Designing a minibinder for a bacterial RidA family protein

Target, a bacterial RidA family protein: MSGIDWPVARLSADLGYPIPDYVPSPNRFLAARKAGNLVFVSSVTPRRSDGSEVSGKILVDVSVDAAKDAAKWCVANSLAALASVVDPTTVVGVVDMLVACNTAQEFGDHSEIADAASLHLEALFGAAGRHTRGAIGCASLVRNVCVVAKIVYEAM

Starting minibinder: MEVPKFAIVMILQALARGNREQAEKYVASLVERGYSLEAIEKGVREVKDPELIELHEELVEEYKKKN

The two are predicted to dock like this:
Amino acid sequence: MSGIDWPVARLSADLGYPIPDYVPSPNRFLAARKAGNLVFVSSVTPRRSDGSEVSGKILVDVSVDAAKDAAKWCVANSLAALASVVDPTTVVGVVDMLVACNTAQEFGDHSEIADAASLHLEALFGAAGRHTRGAIGCASLVRNVCVVAKIVYEAM
Amino acid sequence: MEVPKFAIVMILQALARGNREQAEKYVASLVERGYSLEAIEKGVREVKDPELIELHEELVEEYKKKN
């Protein structure tokens, strides 16, 4: 919770998930890496402004609506990591996103969860937020979070 | 030329946090890349937040005095 929470009602729907300050950690991987005009950002978890994470299996412990909300927080956290490596004003669009869902075995609506994240990116970037995508299910995720997102951006 | 929405989001978030220095840095970076102040203001108004629009207008006025 290093960043200042935005009053959601004071911003358009495009700014409903405040982008936090990125807090570096001693990981064996980078938060993000620029290669040419592509910026690869490490997968992120759905940590909210208050520091909580949405954990559990979708349909078992976590509702579809809660997972959609968590996917939008993943977008905010990915943008925080991106901004820690590049000047945000150089970021012109989104190239690709993989959404990995911690799901019950019978769940088949991974695209519905990913759509929430995709729509949020489009709200933040306009037409340039349109991207290629994968949406998959996983048997487990770190700390049992319900969803993670891995995003590649374009920066000039 | 239309300013990327993400740049507008970052300016406005900085202003909401009271970090005028960071917001000015983003405006300066956009201007250095060839965006007009008018294009930036257009993007800011699309957020439809009167208090942030006013804060941005004050920022731009001070930016013009320095540049």
């Amino acid at each position: 919770m290093s960043g200042i929470d935005w009053p959601v009602a004071r911003l358009s729907a495009d700014l409903g998930y405040p982008i936090p300050d990125y807090v570096p950690s001693p990981n064996r991987f980078l938060a993000a890496r620029k290669a040419g005009n592509l910026v690869f950002v490490s997968s992120v978890t759905p940590r909210r402004s208050d520091g909580s994470e949405v954990s559990g299996k979708i349909l078992v412990d976590v509702s579809v609506d809660a997972a959609k909300d968590a996917a939008k927080w993943c977008v905010a956290n990915s943008l925080a990591a991106l901004a820690s490596v590049v000047d945000p004003t150089t970021v012109v669009g989104v190239v690709d996103m993989l959404v990995a869902c911690n799901t019950a075995q019978e769940f088949g609506d991974h695209s519905e969860i990913a759509d929430a994240a995709s729509l949020h990116l489009e709200a933040l970037f306009g037409a340039a937020g349109r991207h290629t995508r994968g949406a998959i299910g996983c048997a487990s995720l770190v700390r049992n979070v319900c969803v993670v997102a891995k995003i590649v951006y374009e920066a000039m | 030329m239309e300013v990327p929405k993400f740049a507008i989001v970052m300016i406005l978030q900085a202003l909401a946090r009271g970090n005028r220095e960071q917001a000015e840095k983003y405006v300066a970076s956009l201007v250095e890349r060839g965006y007009s102040l008018e294009a930036i203001e257009k993007g800011v108004r699309e957020v439809k937040d009167p208090e942030l629009i006013e804060l941005h207008e004050e920022l731009v006025e001070e930016y013009k005095k320095k540049n």

All structures and binding outcomes described here came from computation, and none was measured.

Trial 1. The swaps L30→M and L52→E were made together. Binder L30, in helix 2, had rested against target T89, and binder L52, in helix 4, against target L11. The variant came out far behind the starting design in the prediction and was dropped. It could not be placed reliably on the target. Putting a charge beside a leucine may have been costly, but the paired swaps could not be judged separately.

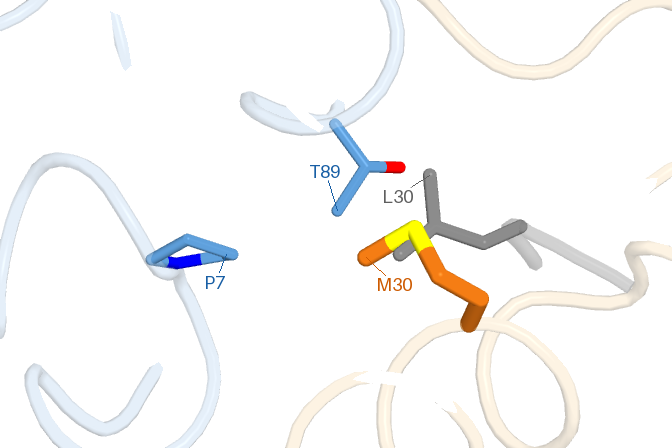
L30→M near target P7 and T89, with the old side chain gray, the new one orange and target residues blue. Only one of the repeated predictions is pictured each time, with dashes for its possible hydrogen bonds; the text follows the consensus of the predictions, so the two can differ.

Trial 2. K5→L and V9→I both lay in binder helix 1, where K5 had touched target L124 and F125, and V9 had touched target L15 and L124. The pair ranked better, and both swaps entered the running best. L5 lay against target L124 and formed a backbone-to-backbone hydrogen bond with it, while I9 met target V8. Binder M10 also reached target I19, although binder R17 lost its hydrogen bond there. More hydrocarbon probably suited this nonpolar surface, but neither swap could be credited alone.

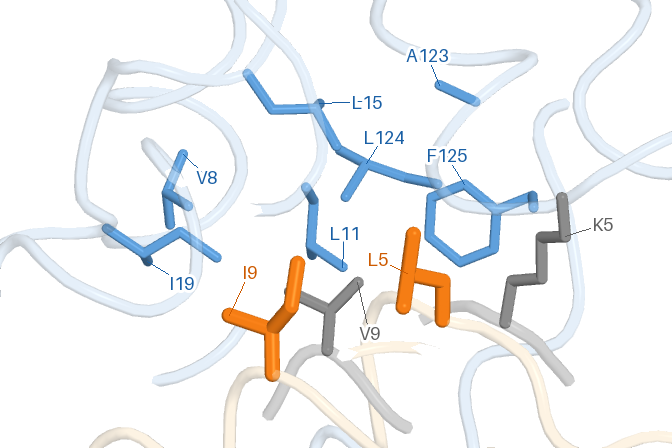
K5→L and V9→I among target V8, L11, L15, L124 and F125.

Trial 3. I9→A and M10→Q changed neighbors in helix 1. Binder I9 had contacted target V8, and binder M10 had contacted target I19 and P88. The result was a poorer predicted binder than the running best and was set aside. A9 touched target W6 instead, and Q10 kept P88 but lost I19. Either the smaller side chain at 9 or the polar amide at 10 could have weakened the hydrophobic packing.

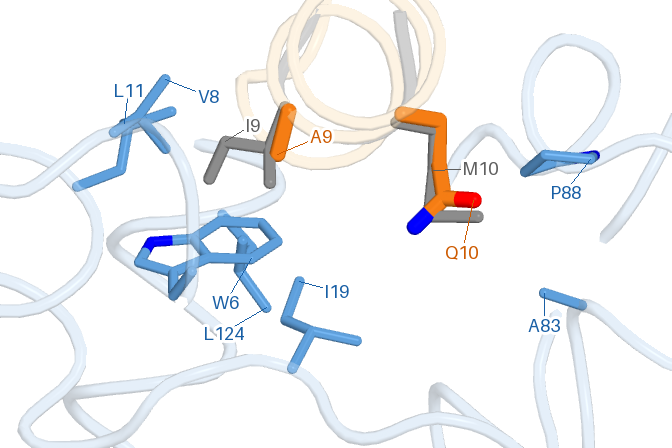
I9→A and M10→Q near target W6, V8, I19 and P88.

Trial 4. M10→D replaced only the binder methionine that lay against target I19 and P88. This was predicted to diminish binding greatly, so M10 stayed. No dependable bound arrangement emerged. Aspartate is short and charged, and shedding its water to sit between nonpolar residues was probably expensive. A preference for a hydrophobic side chain here also fitted the earlier glutamine result.

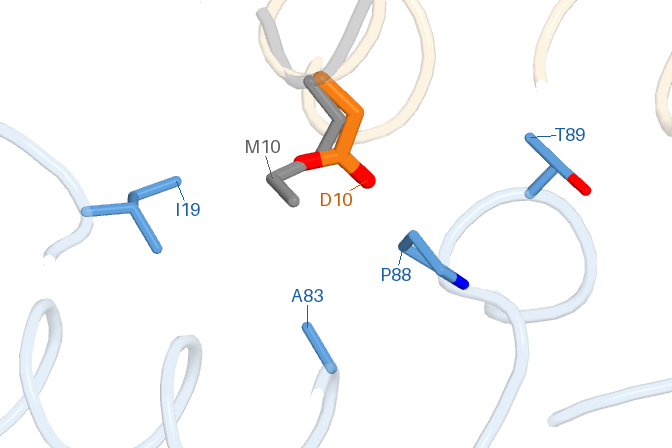
M10→D laid onto the earlier design's pose, near target I19, A83, P88 and T89.

Trial 5. Y26→V changed the helix 2 tyrosine that had covered target P88 and T89. The variant ranked far worse than the running best and was discarded. V26 only grazed target T89, the binder shifted, and binder R33 came against T89. Aromatic rings stack well on proline, and valine, though hydrophobic, probably lacked the reach and flat face to substitute.

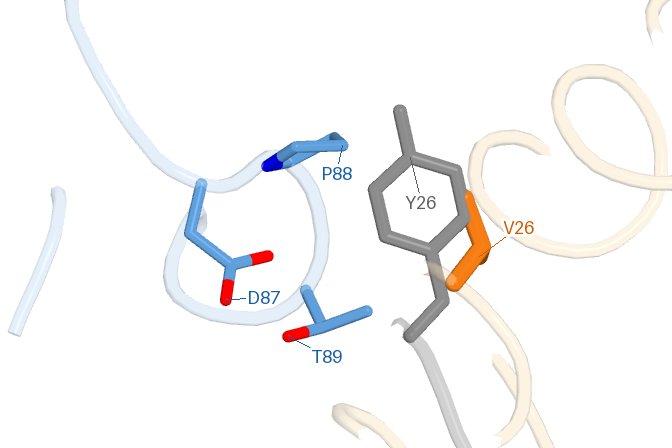
Y26→V beside target D87, P88 and T89.

Trial 6. F6→H altered a helix 1 residue nestled among target I19, L79, L82, P88, V91 and F125, with its backbone hydrogen-bonded to that of target L124. Histidine came out behind in the prediction, and F6 was retained. In a shifted pose, H6 kept the backbone bond and the F125 contact, and added hydrogen bonds to the backbone of target P88 and V91. These apparently did not repay the packing lost when a smaller, polar ring occupied a hydrophobic pocket.

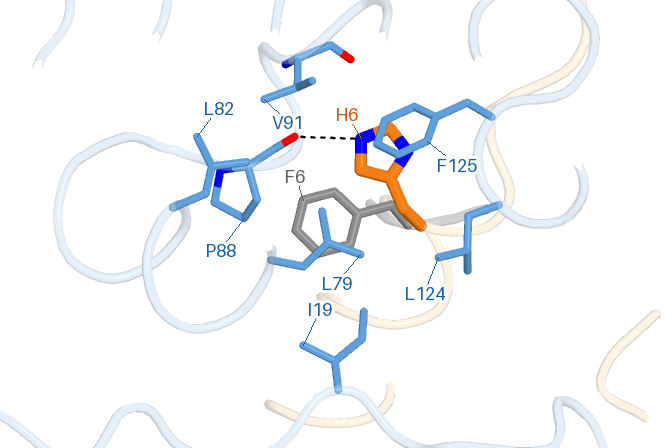
F6→H among target I19, L79, L82, P88, V91, L124 and F125.

Trial 7. P4→A changed the loop just before binder helix 1, where proline had touched target F125. Predicted binding was about the same, and the running best kept P4. Alanine still met F125, although contacts elsewhere with target T89 and W6 lapsed. The proline ring did not seem essential at this edge of the interface.

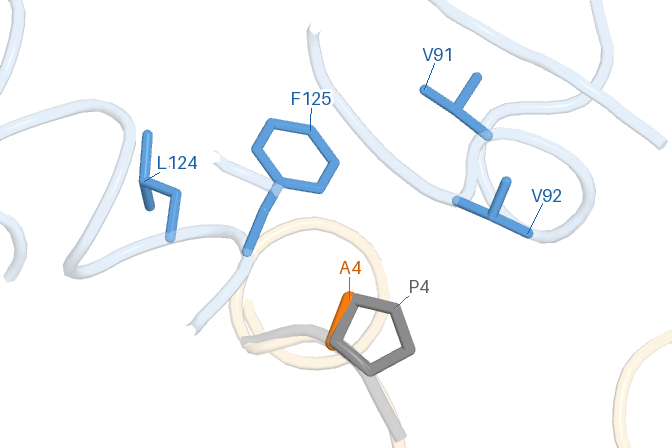
P4→A near target V91, V92, L124 and F125.

Trial 8. L52→H replaced a helix 4 leucine that had no consistent target contact in the running best. The variant was a poorer predicted binder and was not kept. The pose moved, H52 brushed target A123, and binder V47 lost touch with target W6. These contacts did not explain the loss well. Leucine may have helped hold the binder's own helices in place.

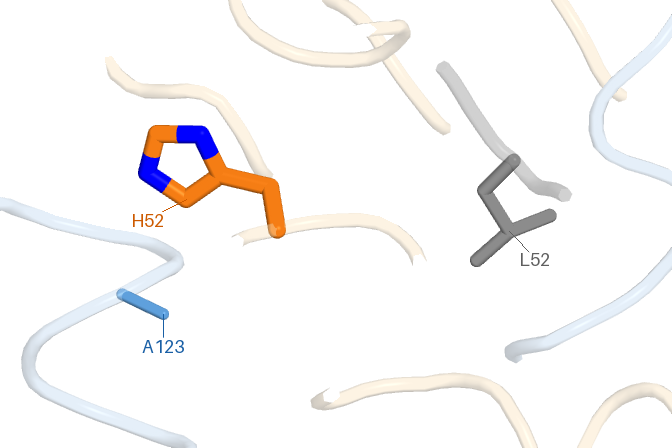
L52→H near target A123, with the old binder laid onto the new pose.

Trial 9. L5→M revisited the helix 1 residue that touched target L124 and shared a backbone hydrogen bond with it. The swap was predicted to boost binding, and M5 joined the running best. Methionine preserved both interactions and also reached target L15. Its long, flexible side chain probably fitted between the target's leucines more easily than branched leucine did, without bringing back the charge of the original lysine.

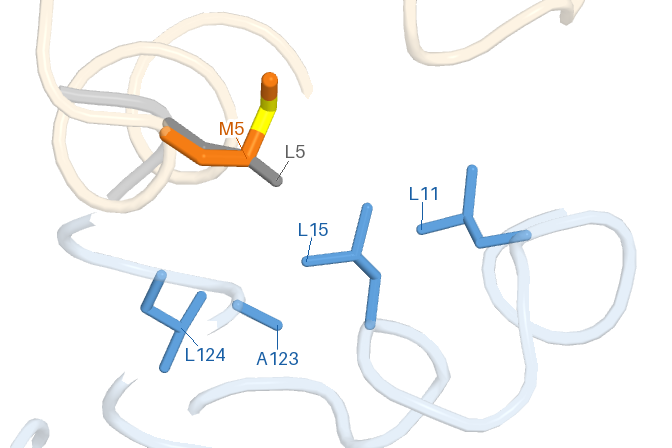
L5→M among target L11, L15, A123 and L124.

Trial 10. Q13→N was paired with L52→M. In helix 1, binder Q13 had contacted target W6 and I19 and hydrogen-bonded to the I19 backbone, while binder L52 had touched target P7 in the running best. The pair ranked far worse, and neither swap was kept. N13 retained the hydrogen bond but traded its packing partners for target V8, and M52 touched target P7 and L11. The shorter reach at 13 may have mattered, but its effect could not be separated from that of replacing L52.

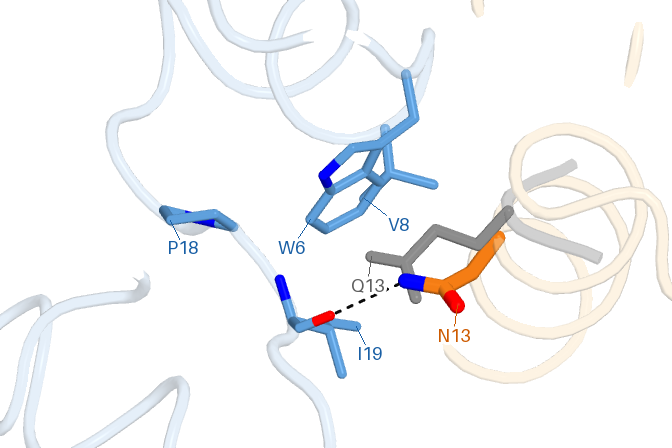
Q13→N near target W6, V8, P18 and I19.

Trial 11. L30→V shortened the helix 2 side chain that rested on target T89. It came out behind the running best in the prediction, so leucine remained. V30 still touched T89, leaving no change of partners to explain the result. Valine branches close to the backbone and favors helices less than leucine does, so local fit or helix stability may have suffered.

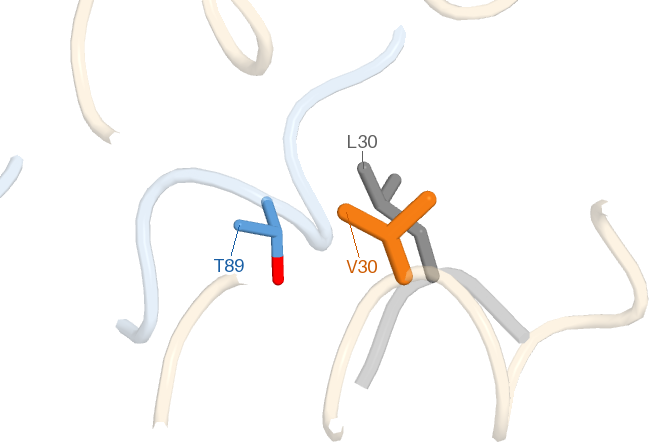
L30→V beside target T89.

Trial 12. D49→E lengthened an acidic residue in a binder loop, which had contacted target P7. The ranking was essentially unchanged, and the swap was not carried forward. E49 made only glancing contact with target R10 and L11. With the charge conserved and no salt bridge to that arginine, the extra length apparently offered little.

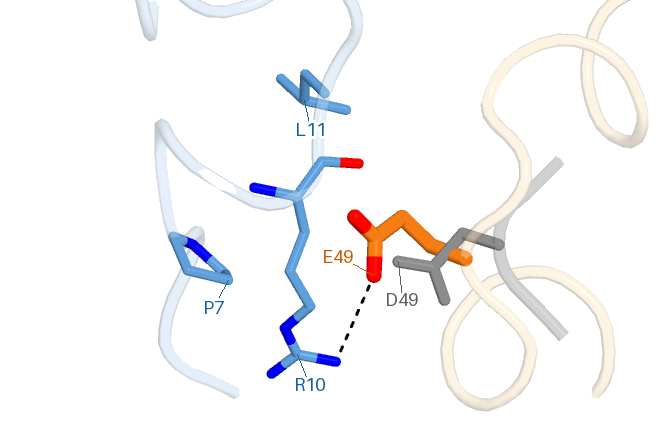
D49→E near target P7, R10 and L11.

Trial 13. Y26→E returned to the binder tyrosine lying over target P88 and T89. The variant was a far poorer predicted binder and was dropped. E26 scarcely reached P88, and as the binder shifted, its M5 and F6 both lost their backbone hydrogen bonds to target L124. A negative charge near target D87 may have hurt, but the loss shared with valine was the aromatic ring, which seemed to steady the wider interface.

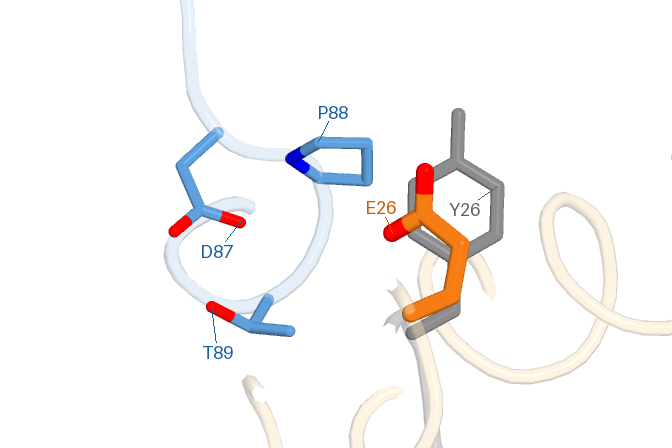
Y26→E beside target D87, P88 and T89.

Trial 14. A16→Y put a large ring in helix 1 where alanine had made no lasting target contact. The variant came out about level in the prediction, and the running best kept A16. Y16 lay against target D5, W6 and P7 and hydrogen-bonded to the D5 backbone. The added contacts brought no clear gain, perhaps because this stretch near the target's N terminus offered little firm support.

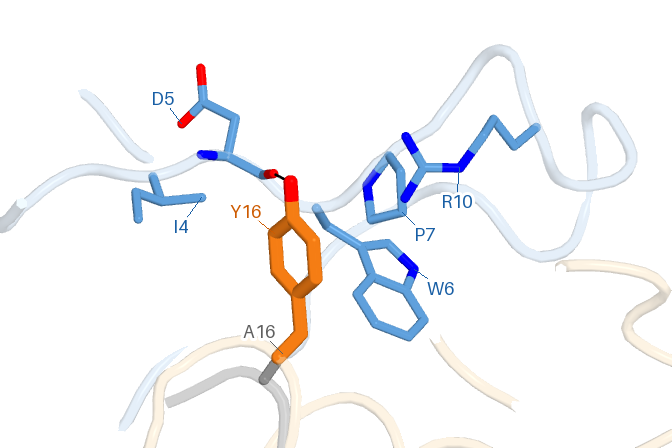
A16→Y near target I4, D5, W6, P7 and R10.

Trial 15. Q13→K replaced the binder glutamine that touched target W6 and I19 and hydrogen-bonded to the I19 backbone. It ranked about the same and was not adopted. In a shifted pose, K13 hydrogen-bonded to the backbone of target I19 and P20 and formed a salt bridge with target D21. These polar gains may simply have offset the lost packing, suggesting that either long hydrogen-bond donor could serve.

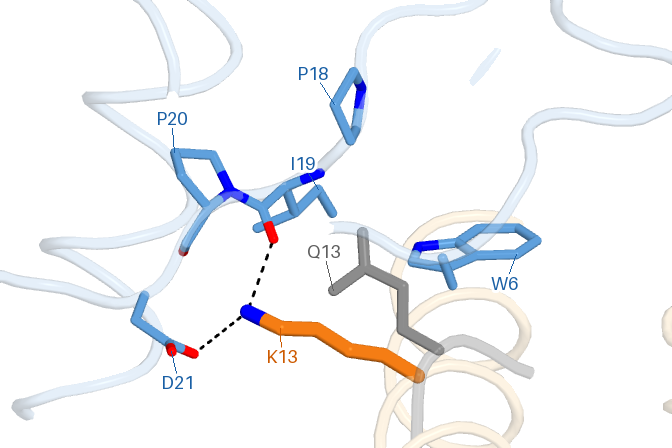
Q13→K near target W6, P18, I19, P20 and D21.

Trial 16. A7→F enlarged a helix 1 residue that had touched target T89. The variant came out ahead in the prediction and became the running best. F7 contacted both target T89 and V91. As the pose adjusted, binder F6 gave up V91 and packed against target L124, binder L12 reached target L11, and binder S29 lost its hydrogen bond to target D87. The ring probably covered nonpolar surface that alanine had been too small to reach.

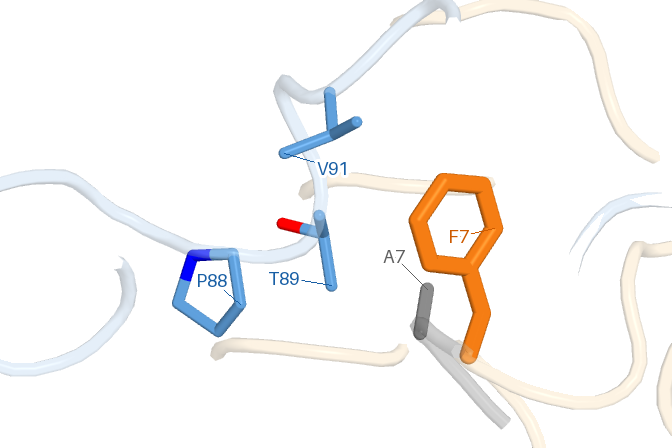
A7→F beside target P88, T89 and V91.

Trial 17. F6→M was combined with L52→F. Binder F6 had contacted target I19, L79, P88, L124 and F125, with a backbone hydrogen bond to L124, and binder L52 had touched target L11. Together the swaps were predicted to diminish binding greatly, and the running best stood. M6 kept the backbone bond but lost I19 and P88, while F52 still met L11. A less completely filled pocket was a plausible cause, as with histidine, though the added bulk at 52 could also have contributed.

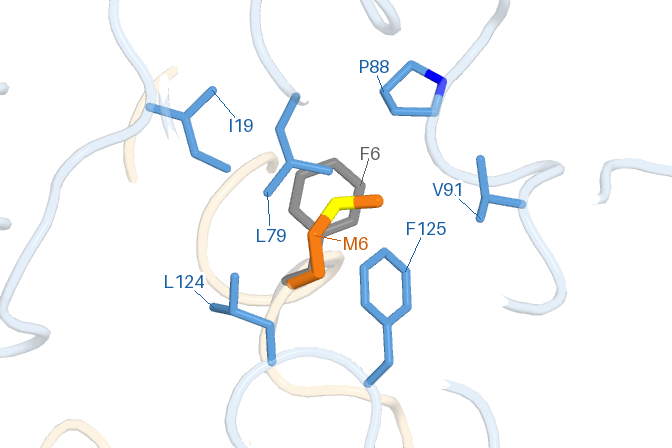
F6→M among target I19, L79, P88, V91, L124 and F125.

The overall best was the design from trial 16, which carried K5→M, A7→F and V9→I. It was a far better predicted binder than the starting design, and its interface was modelled with confidence.

Final minibinder: MEVPMFFIIMILQALARGNREQAEKYVASLVERGYSLEAIEKGVREVKDPELIELHEELVEEYKKKN

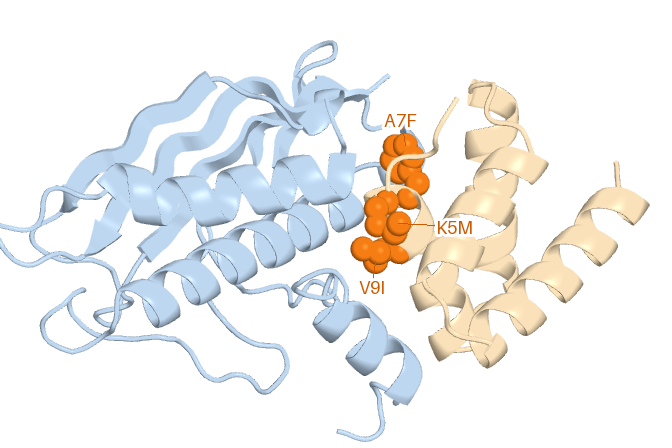
The whole final complex, with the target pale blue, the binder pale orange and side chains that differ from the start as orange spheres.

For this target, the predictions favored a hydrophobic face on binder helix 1. Phenylalanine suited position 6, in the pocket lined by target I19, L79, P88, L124 and F125. Beside it, they favored flexible methionine at 5, phenylalanine at 7 over target T89 and V91, and methionine at 10 against target I19 and P88. The backbones of binder residues 5 and 6 hydrogen-bonded to target L124. Isoleucine at 9 was retained but never tested alone.

On helix 2, the predictions favored aromatic Y26 over target P88 and T89, supported by L30. Polar interactions bordered this core: binder Q13 bonded to the target I19 backbone, binder R17 paired with target D21, and binder S29 and R33 bonded to target T89. Lysine served about equally well at 13. Leucine remained the safest choice at 52, since every variant replacing it ranked lower, although only histidine was tested alone.

The changes to avoid, according to the predictions, were a polar ring at 6, a charge at 10, loss of the ring at 26 and shortening L30 to valine. The swaps tried at 4, 16 and 49 made little difference. Extra hydrogen bonds or salt bridges did not by themselves improve predicted binding, and the gains came from better-fitting nonpolar side chains on helix 1.